# Designing a minibinder against a DUF924 domain-containing protein

The target was a DUF924 domain-containing protein from Gammaproteobacteria.

Target sequence: MKTLCHDGGAMNRAEPAWQLILDYWFGTEPDDAICARQQSPIWWSKSLEVDADIRDRFEPFLQVLINGGNRYWLQFAESRLSATIVLDQFSRNIYRDSSIAFNADRLALNWSLSGIEAGMDKQLRPIERVFFYLPLQHAESPDIQRRSVVLYRHLLAQVPAPHRETFAGFLAYAERHAAVIEQFGRFPHRNEVLGRVSTAEELEYLSQPDSGF

Starting binder: SDDDTPAGFLARIKARLIQVKKDVFGDDGNVTEEKLQKLLKKLQKILKEVKREHRRFGGRGREEFEKMIAHIEAMIAAAKAFIELLREQKREAQ

The predicted pose of the binder on its target:
């Protein structure tokens, strides 16, 4: 996306919504490993404060995207990524502990997959690709989970040596998701909010730490 | 008593922010440019009040005031960006 904001020409012009979302999620740090350390509290902490912040600032964007709005975002890698994060990640912050958190998963997956087919992931920073691919990890499909692991494996192979530990962590996370789908065909941690009856094997799995990711 | 402390004042601001969102968006979640302009105006008014009370408390609760100011400023920035997003949506529909 070409930016139309120039110093001196648009001092009070609002930042584009897709840029505001990316600035929130990734900050301004150009080193991907440092970015991941700085942003980890936002990404993974399951903090009520983070949930409230995302809801207060970004909830309306989720509703517009679910309703098919703002299609020009899909034409560019960064704005498509922004939409994918809102659909896949912000939905989980905004609707924590509700089945509604998963309602946008199919749309997020479709936009991720079509963006990969168009080569848009290759225009993104490695840390941005982590979240571009993340909708695949959320799919209760063995085929899509295998694709997810391949994508994260290729990403790890492409990053510089100083970043390999960080990206090995993302691959391991993708492998954990794939293993759960291989074993159960679905994510047992979703059973309660989705009204699904857990099997005995799923209950044993759920008794373990970190079973809900 | 609570009205005379930073924590008490800021708790009322949090409650007002929740109420402002309810008043502007209601239960249906439909978002229009008119509603966003109303939200923006109310947030700007609340921000001015928080900044004034921060000065009145003379440094008491500085960290909490600074967090609240930053939060409201972020809500204002998001509202402005959303107004532009709705304008883009209109252009897409044409």
């Amino acid at each position: 996306m070409k930016t139309l904001c120039h110093d001196g020409g648009a001092m009070n012009r609002a930042e584009p919504a897709w840029q505001l979302i990316l600035d929130y999620w990734f900050g301004t740090e150009p080193d991907d490993a440092i970015c991941a350390r700085q942003q980890s509290p936002i990404w993974w902490s399951k903090s009520l404060e983070v949930d409230a912040d995302i809801r207060d600032r970004f909830e309306p964007f989720l509703q517009v995207l679910i309703n098919g709005g703002n299609r020009y975002w899909l034409q560019f890698a960064e704005s498509r990524l922004s939409a994918t994060i809102v659909l896949d990640q912000f939905s989980r912050n905004i609707y924590r502990d509700s089945s509604i958190a998963f309602n946008a998963d199919r749309l997020a997956l479709n936009w991720s997959l079509s963006g990969i087919e168009a080569g848009m992931d290759k225009q993104l920073r490695p840390i941005e690709r982590v979240f571009f691919y993340l909708p695949l990890q959320h799919a209760e499909s063995p085929d899509i989970q295998r694709r997810s692991v391949v994508l994260y494996r290729h990403l790890l192979a492409q990053v510089p040596a100083p970043h390999r530990e960080t990206f090995a962590g993302f691959l391991a996370y993708a492998e954990r998701h794939a293993a759960v789908i291989e074993q159960f065909g679905r994510f047992p941690h979703r059973n309660e909010v989705l009204g699904r009856v857990s099997t005995a094997e799923e209950l044993e799995y759920l008794s373990q730490p970190d079973s809900g990711f | 008593s609570d009205d005379d402390t930073p924590a008490g004042f800021l708790a009322r601001i949090k409650a007002r922010l929740i109420q402002v969102k309810k008043d502007v968006f209601g239960d249906d979640g439909n978002v229009t440019e008119e509603k966003l302009q109303k939200l923006l105006k109310k947030l700007q008014k609340i921000l001015k009040e928080v900044k004034r009370e921060h000065r009145r408390f003379g440094g008491r609760g500085r960290e909490e005031f600074e967090k609240m100011i930053a939060h409201i400023e972020a809500m204002i920035a998001a509202a402005k960006a959303f107004i532009e997003l709705l304008r883009e949506q209109k252009r897409e529909a044409q």

All structures and binding outcomes here are computational predictions, and none was measured in an experiment.

## Helix 3 from position 75 to 85

Trial 1 made the swap Met75Phe in the binder's helix 3, where the methionine lay against the target's Asp56. Predicted binding was far weaker than for the starting design, which remained the baseline. The variant could not be placed on the target with confidence. A rigid aromatic ring may not fit a space that flexible methionine could adapt to.

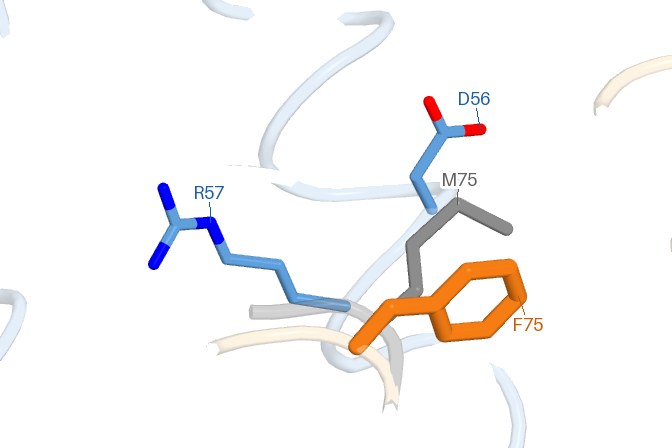
Met75Phe beside the target's Asp56 and Arg57, with the old side chain in gray, the new one in orange and target residues in blue. Here and below, any dashes link polar atoms that lie close in one sampled model; the text goes by what most predictions agree on, which may be fewer bonds.

In trial 2, Leu85Ile changed a binder residue that touched the target's Phe61, Val64, Asn70 and Trp73. The variant ranked about level with the baseline and was not kept. Isoleucine held the first three contacts but lost Trp73, while the binder's Ala77 picked up the target's Leu20. The site seemed to tolerate a differently branched hydrophobic side chain.

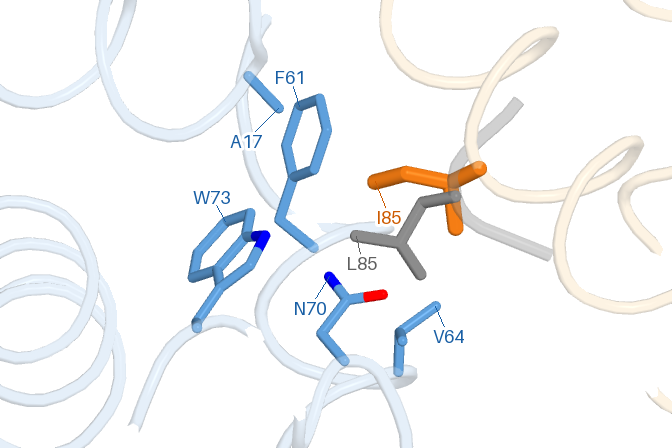
Leu85Ile with the target's Phe61, Val64, Asn70 and Trp73.

The binder's Ala78, which rested on the target's Arg57, became aspartate in trial 3. Ala78Asp was predicted to impair binding severely, and no reliable complex emerged. Although a nearby arginine might look like a partner, the carboxylate would probably have been shut away from water, close to the target's Phe61 and acidic Asp56.

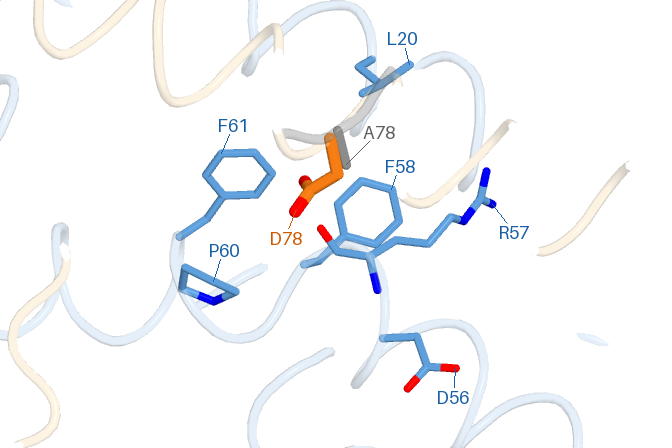
Ala78Asp laid onto the earlier design's pose, near the target's Asp56, Arg57, Pro60 and Phe61.

## Helix 1 and the patch around the target's Val64

Trial 4 tested Lys21Arg in helix 1, where the binder's lysine packed against the target's Asp56 and formed a salt bridge with it. The swap was expected to enhance affinity, and the variant became the baseline. Arginine bridged to the target's Glu59 instead and lay against Arg55, despite their like charges. The binder's Phe25 also gained contact with the target's Pro60. Arginine's longer reach and broad charged tip may have suited Glu59 and let helix 1 settle more snugly.

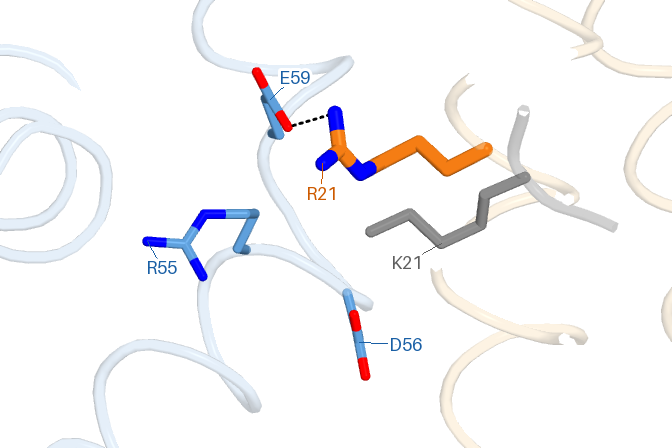
Lys21Arg with the target's Arg55, Asp56 and Glu59.

Leu86Asp, in trial 5, replaced a helix 3 leucine that only grazed the target's Val64. It ranked lower and was dropped. The aspartate found no stable partner. Nearby, the binder's Leu85 took up contact with the target's Tyr72 as Glu92 lost it, and the binder's Gln89 hydrogen-bonded to the target's Asn70. These gains apparently did not offset putting a charge beside a nonpolar valine.

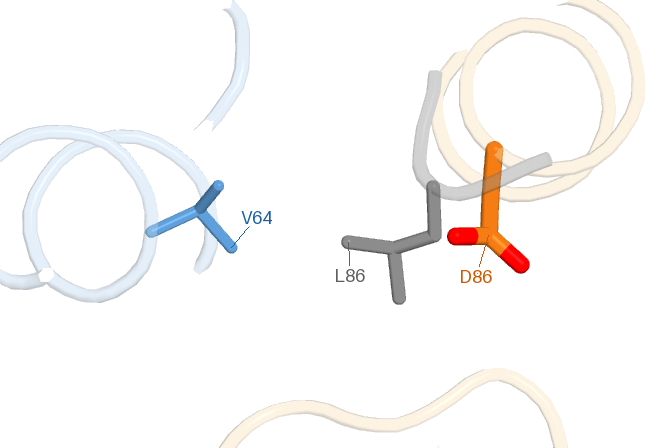
Leu86Asp beside the target's Val64.

Trial 6 introduced Phe82Leu where the binder's helix 3 covered the target's Pro60, Phe61 and Val64. Predicted binding was much stronger, and this variant took over as the baseline. Leucine touched the same three residues, so the contacts alone did not explain the size of the gain. The smaller side chain may have fitted this hydrophobic patch with less strain. The binder's Arg21 also came to rest on the target's Asp56, and its charge no longer sat close to that of Arg55.

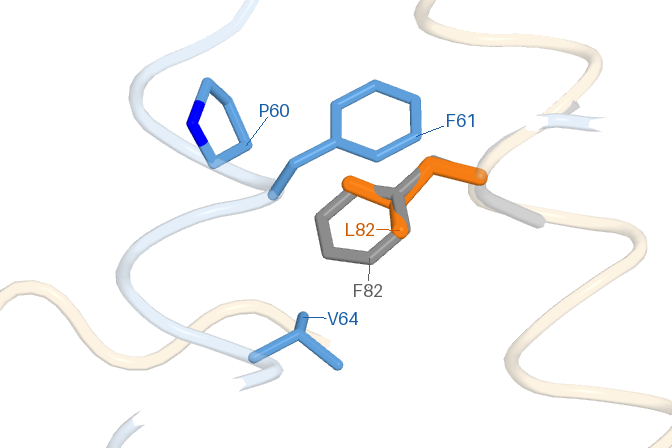
Phe82Leu against the target's Pro60, Phe61 and Val64.

Trial 7 combined Arg21Gln with Glu92Lys. The binder's Arg21 had bridged to the target's Glu59 and touched Arg55 and Asp56, while Glu92, near the end of helix 3, lay on the target's Tyr72. Together the swaps were predicted to diminish binding, and neither was retained. Gln21 made only a hydrogen bond to the backbone of Asp56, whereas Lys92 stayed on Tyr72. The lost salt bridge was a plausible cause, but the two effects could not be separated.

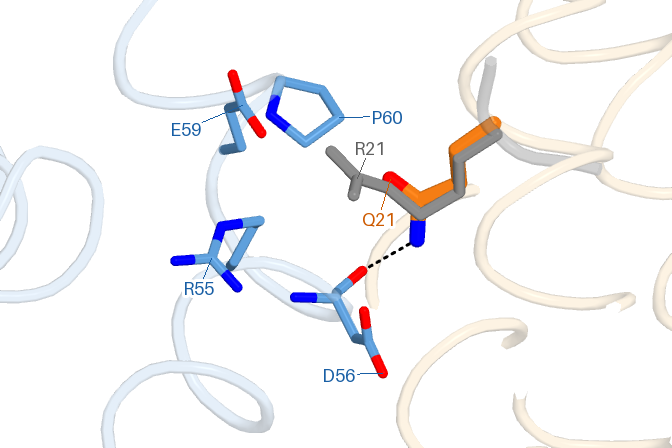
Arg21Gln with the target's Arg55, Asp56, Glu59 and Pro60.

## Helix 3 from position 81 to 86

By trial 8 the binder's Leu86 was packed against the target's Val64, and the swap was Leu86Gln. The variant ranked far below the baseline. Glutamine made no lasting contact and the binder shifted. Its Ala74, Ala78 and Ala81 found new contacts, but its Phe25 came off the target's Pro60, and its Val31 left both Pro60 and Gln63. Even an uncharged polar group seemed a poor substitute for leucine here.

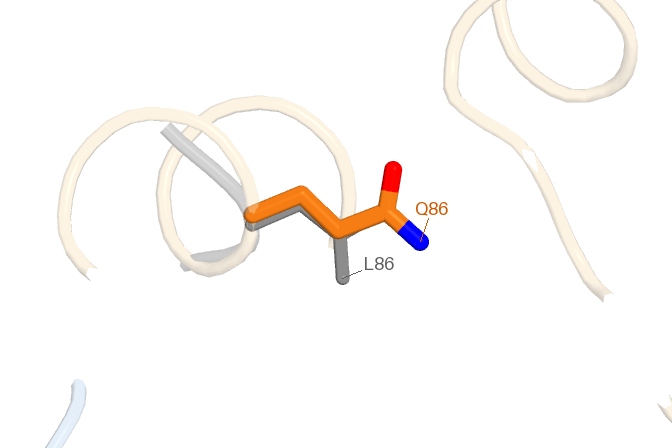
Leu86Gln with the old binder laid onto the new pose, where no target residue is close enough to be drawn.

Trial 9 tried Leu85Tyr, the binder's leucine at that point touching the target's Asn70 and Trp73. Expected affinity was essentially unchanged, so leucine stayed. Tyrosine lay against the target's Tyr72 and Trp73 and hydrogen-bonded to the latter. The position evidently had room for a ring, but the new bond may only have replaced one with water.

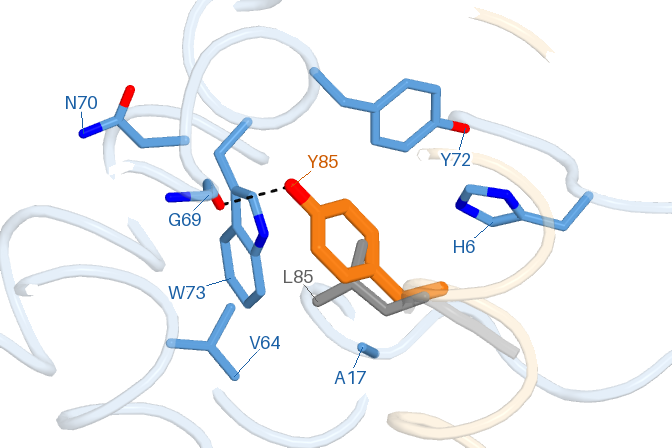
Leu85Tyr among the target's Val64, Asn70, Tyr72 and Trp73.

Ala81Asp followed in trial 10, at a spot where the binder's alanine met the target's Ala17. It was expected to reduce affinity sharply, and the prediction gave no dependable binding arrangement. Two facing methyl groups make a close, nonpolar contact, which probably left a carboxylate neither space nor a partner.

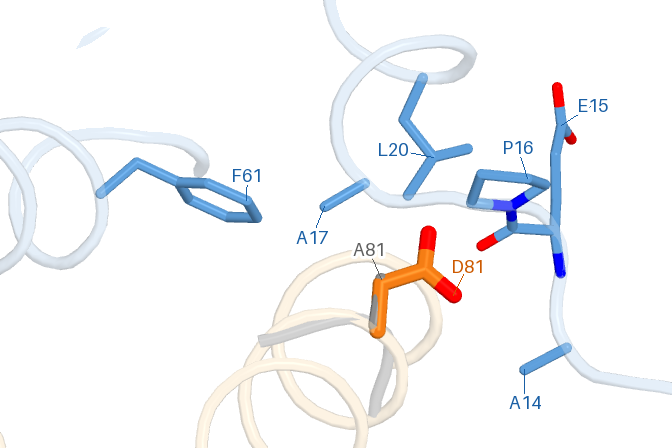
Ala81Asp laid onto the earlier design's pose, near the target's Glu15, Pro16, Ala17, Leu20 and Phe61.

## Contacts with the target's Glu59, Ala17 and Val64

In trial 11, Arg21Tyr replaced the binder arginine that paired with the target's Glu59 and lay along Arg55 and Asp56. Predicted binding fell steeply. The binder moved to a different pose, in which tyrosine had no consistent contact with the target. A neutral ring could not form the salt bridge, which may have helped hold helix 1 in position.

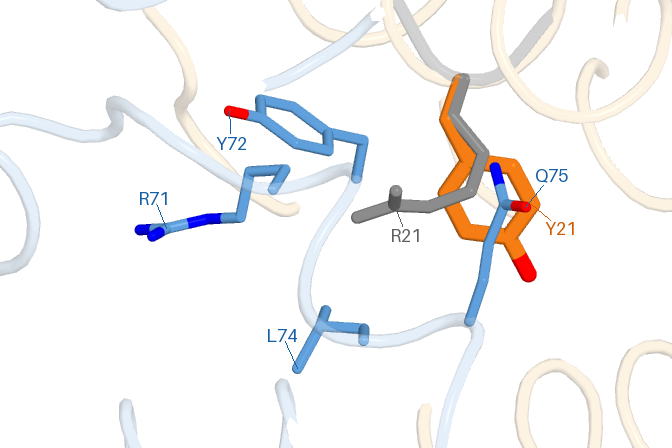
Arg21Tyr with the old binder laid onto the new pose, near the target's Arg71, Tyr72, Leu74 and Gln75.

Trial 12 returned to the binder alanine facing the target's Ala17, with Ala81Trp. This ranked lower than the baseline and was set aside. Tryptophan reached the target's Pro16 as well as Ala17, and the backbone of the binder's Gly29 hydrogen-bonded to the target's Asn67. However, the binder's Arg21 left the target's Asp56 and again approached the positive charge of Arg55. The bulky ring may have nudged the binder out of its best fit.

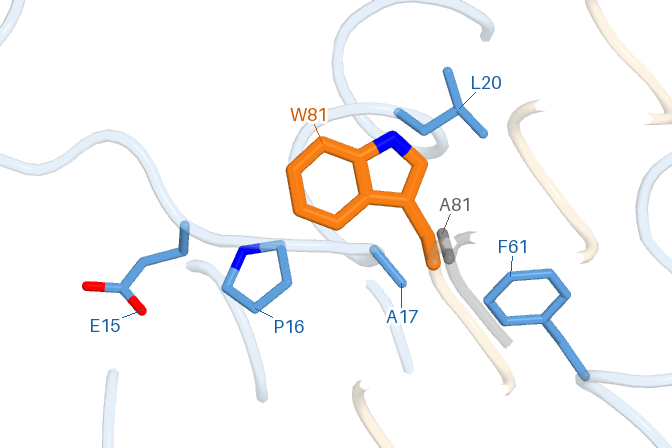
Ala81Trp with the target's Pro16, Ala17, Leu20 and Phe61.

Trial 13 put Leu86Lys at the binder's contact with the target's Val64. The swap was predicted to impair binding greatly. Lysine held no steady contact, and the pose changed. The binder's Ala78 and Leu85 gained contacts, but its Phe25 and Val31 lost their hold on the target's Pro60, and Val31 also left Gln63. Acidic, neutral polar and basic replacements had now all ranked lower, suggesting that leucine's hydrophobicity was what mattered.

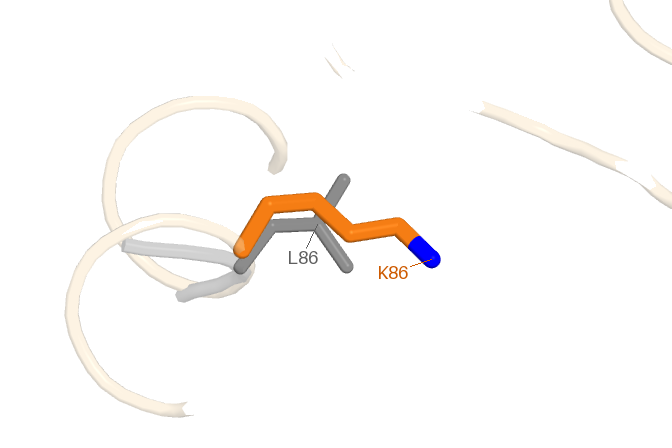
Leu86Lys with the old binder laid onto the new pose, with no target residue near enough to be drawn.

## The binder's loop and helix 3

Trial 14 paired Val31Ala with Leu82Lys. The binder's loop residue Val31 had touched the target's Pro60, Gln63 and Val64, and its Leu82 had covered Pro60, Phe61 and Val64. The pair ranked far lower, with no trustworthy placement on the target. One swap trimmed nonpolar surface from this shared patch and the other brought a charge into it, so either or both could have been responsible.

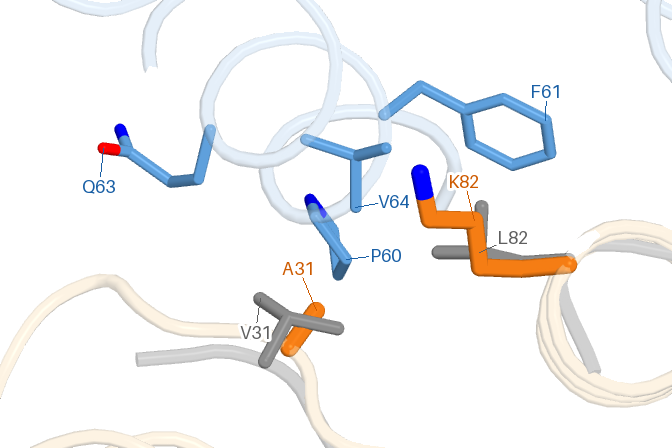
Val31Ala and Leu82Lys laid onto the earlier design's pose, with the target's Pro60, Phe61, Gln63 and Val64.

His71Arg and Leu82Phe came together in trial 15. The binder's His71 had hydrogen-bonded to the target's Asp53 and Asp56 and packed against both and Arg57, while Leu82 sat on the Pro60, Phe61 and Val64 patch. Predicted binding was far weaker. Arg71 in the binder made only a salt bridge to Asp56. Phe82 covered the same patch, but the binder's Val31 and Leu86 both lost Val64, as though the ring held them away. Since this reversed the favorable swap of trial 6, phenylalanine probably explained part of the loss, leaving arginine's share unknown.

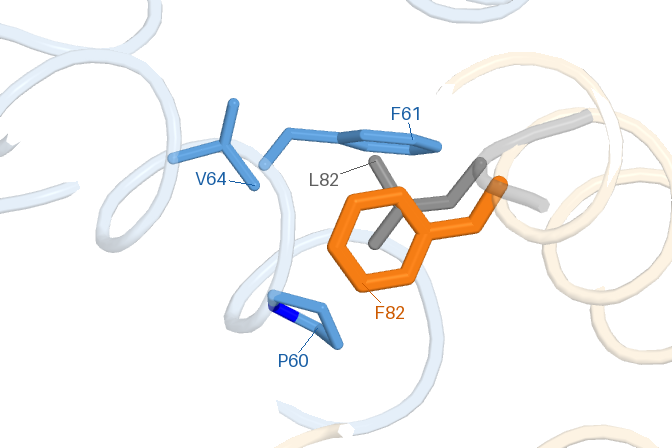
Leu82Phe against the target's Pro60, Phe61 and Val64.

Trial 16 made Gly29Asn and Ala78Ser. Gly29, in the binder's loop, had just brushed the target's Gln63, and Ala78 now lay against the target's Phe61. The combination was predicted to boost binding and became the baseline. Asn29 packed against Gln63, and its backbone hydrogen-bonded to the target's Asn67. Ser78 kept the Phe61 contact and added a hydrogen bond to the backbone of the target's Arg57, although the binder's Arg21 lost contact with Asp56. A small, neutral hydroxyl may have fitted where aspartate could not, but neither swap was tested alone.

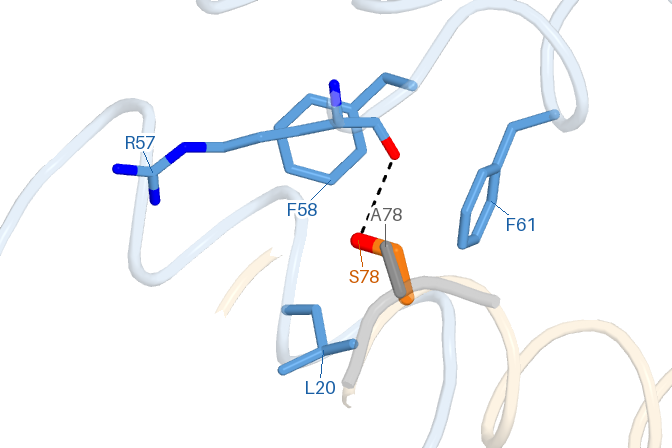
Ala78Ser with the target's Leu20, Arg57, Phe58 and Phe61.

In trial 17, Glu92Leu changed a binder residue that was only in glancing contact with the target's Arg71 and Tyr72. It made little difference to predicted binding and was not adopted. Leucine settled against Arg71, but a contact at this exposed edge probably contributed little.

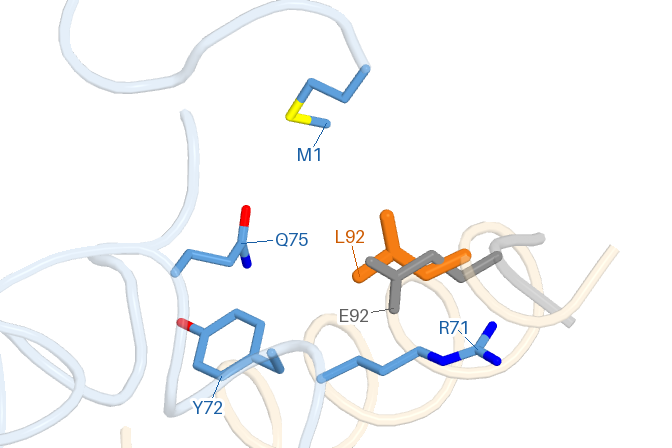
Glu92Leu near the target's Arg71, Tyr72 and Gln75.

## What the target wants from a binder

The best design came from trial 16 and carried Lys21Arg, Gly29Asn, Ala78Ser and Phe82Leu. It ranked far higher than the starting design, and its interface was predicted with confidence.

Final binder: SDDDTPAGFLARIKARLIQVRKDVFGDDNNVTEEKLQKLLKKLQKILKEVKREHRRFGGRGREEFEKMIAHIEAMIASAKALIELLREQKREAQ

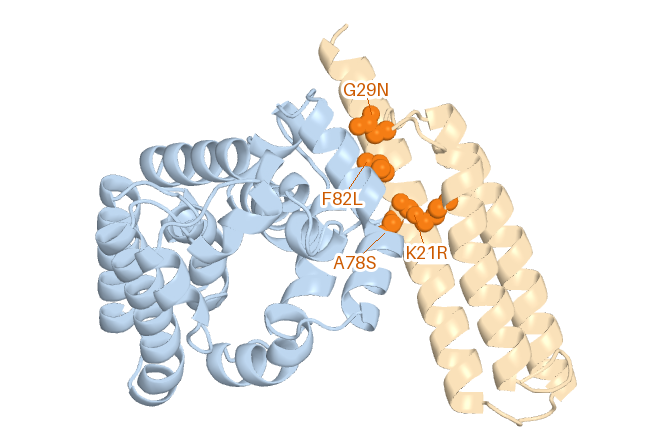
The whole final complex, with the target in pale blue, the binder in pale orange and side chains that differ from the start as orange spheres.

The predictions favored well-fitted hydrophobic cover for the target's Pro60, Phe61 and Val64. On the binder, that meant leucine rather than phenylalanine at 82 and leucine rather than a polar or charged residue at 86, with Phe25 and Val31 completing the patch.

Beside this patch, the predictions preferred arginine at binder position 21, paired with the target's Glu59. The best design also kept His71 hydrogen-bonded to the target's Asp53 and Asp56, though its contribution was never isolated. Methionine was favored over phenylalanine at binder position 75.

Where helix 3 lay close to the target, small uncharged side chains were preferred: alanine at 81, and alanine or serine at 78. Ser78 and Asn29 were favored as a pair, each hydrogen-bonding to the target. Binder positions 85 and 92 were more forgiving, with isoleucine or tyrosine at 85 and leucine at 92 making little predicted difference.

The changes to avoid, by these predictions, were aspartate at binder positions 78 and 81, polar side chains at 86, and aromatic rings at 21, 75, 81 and 82.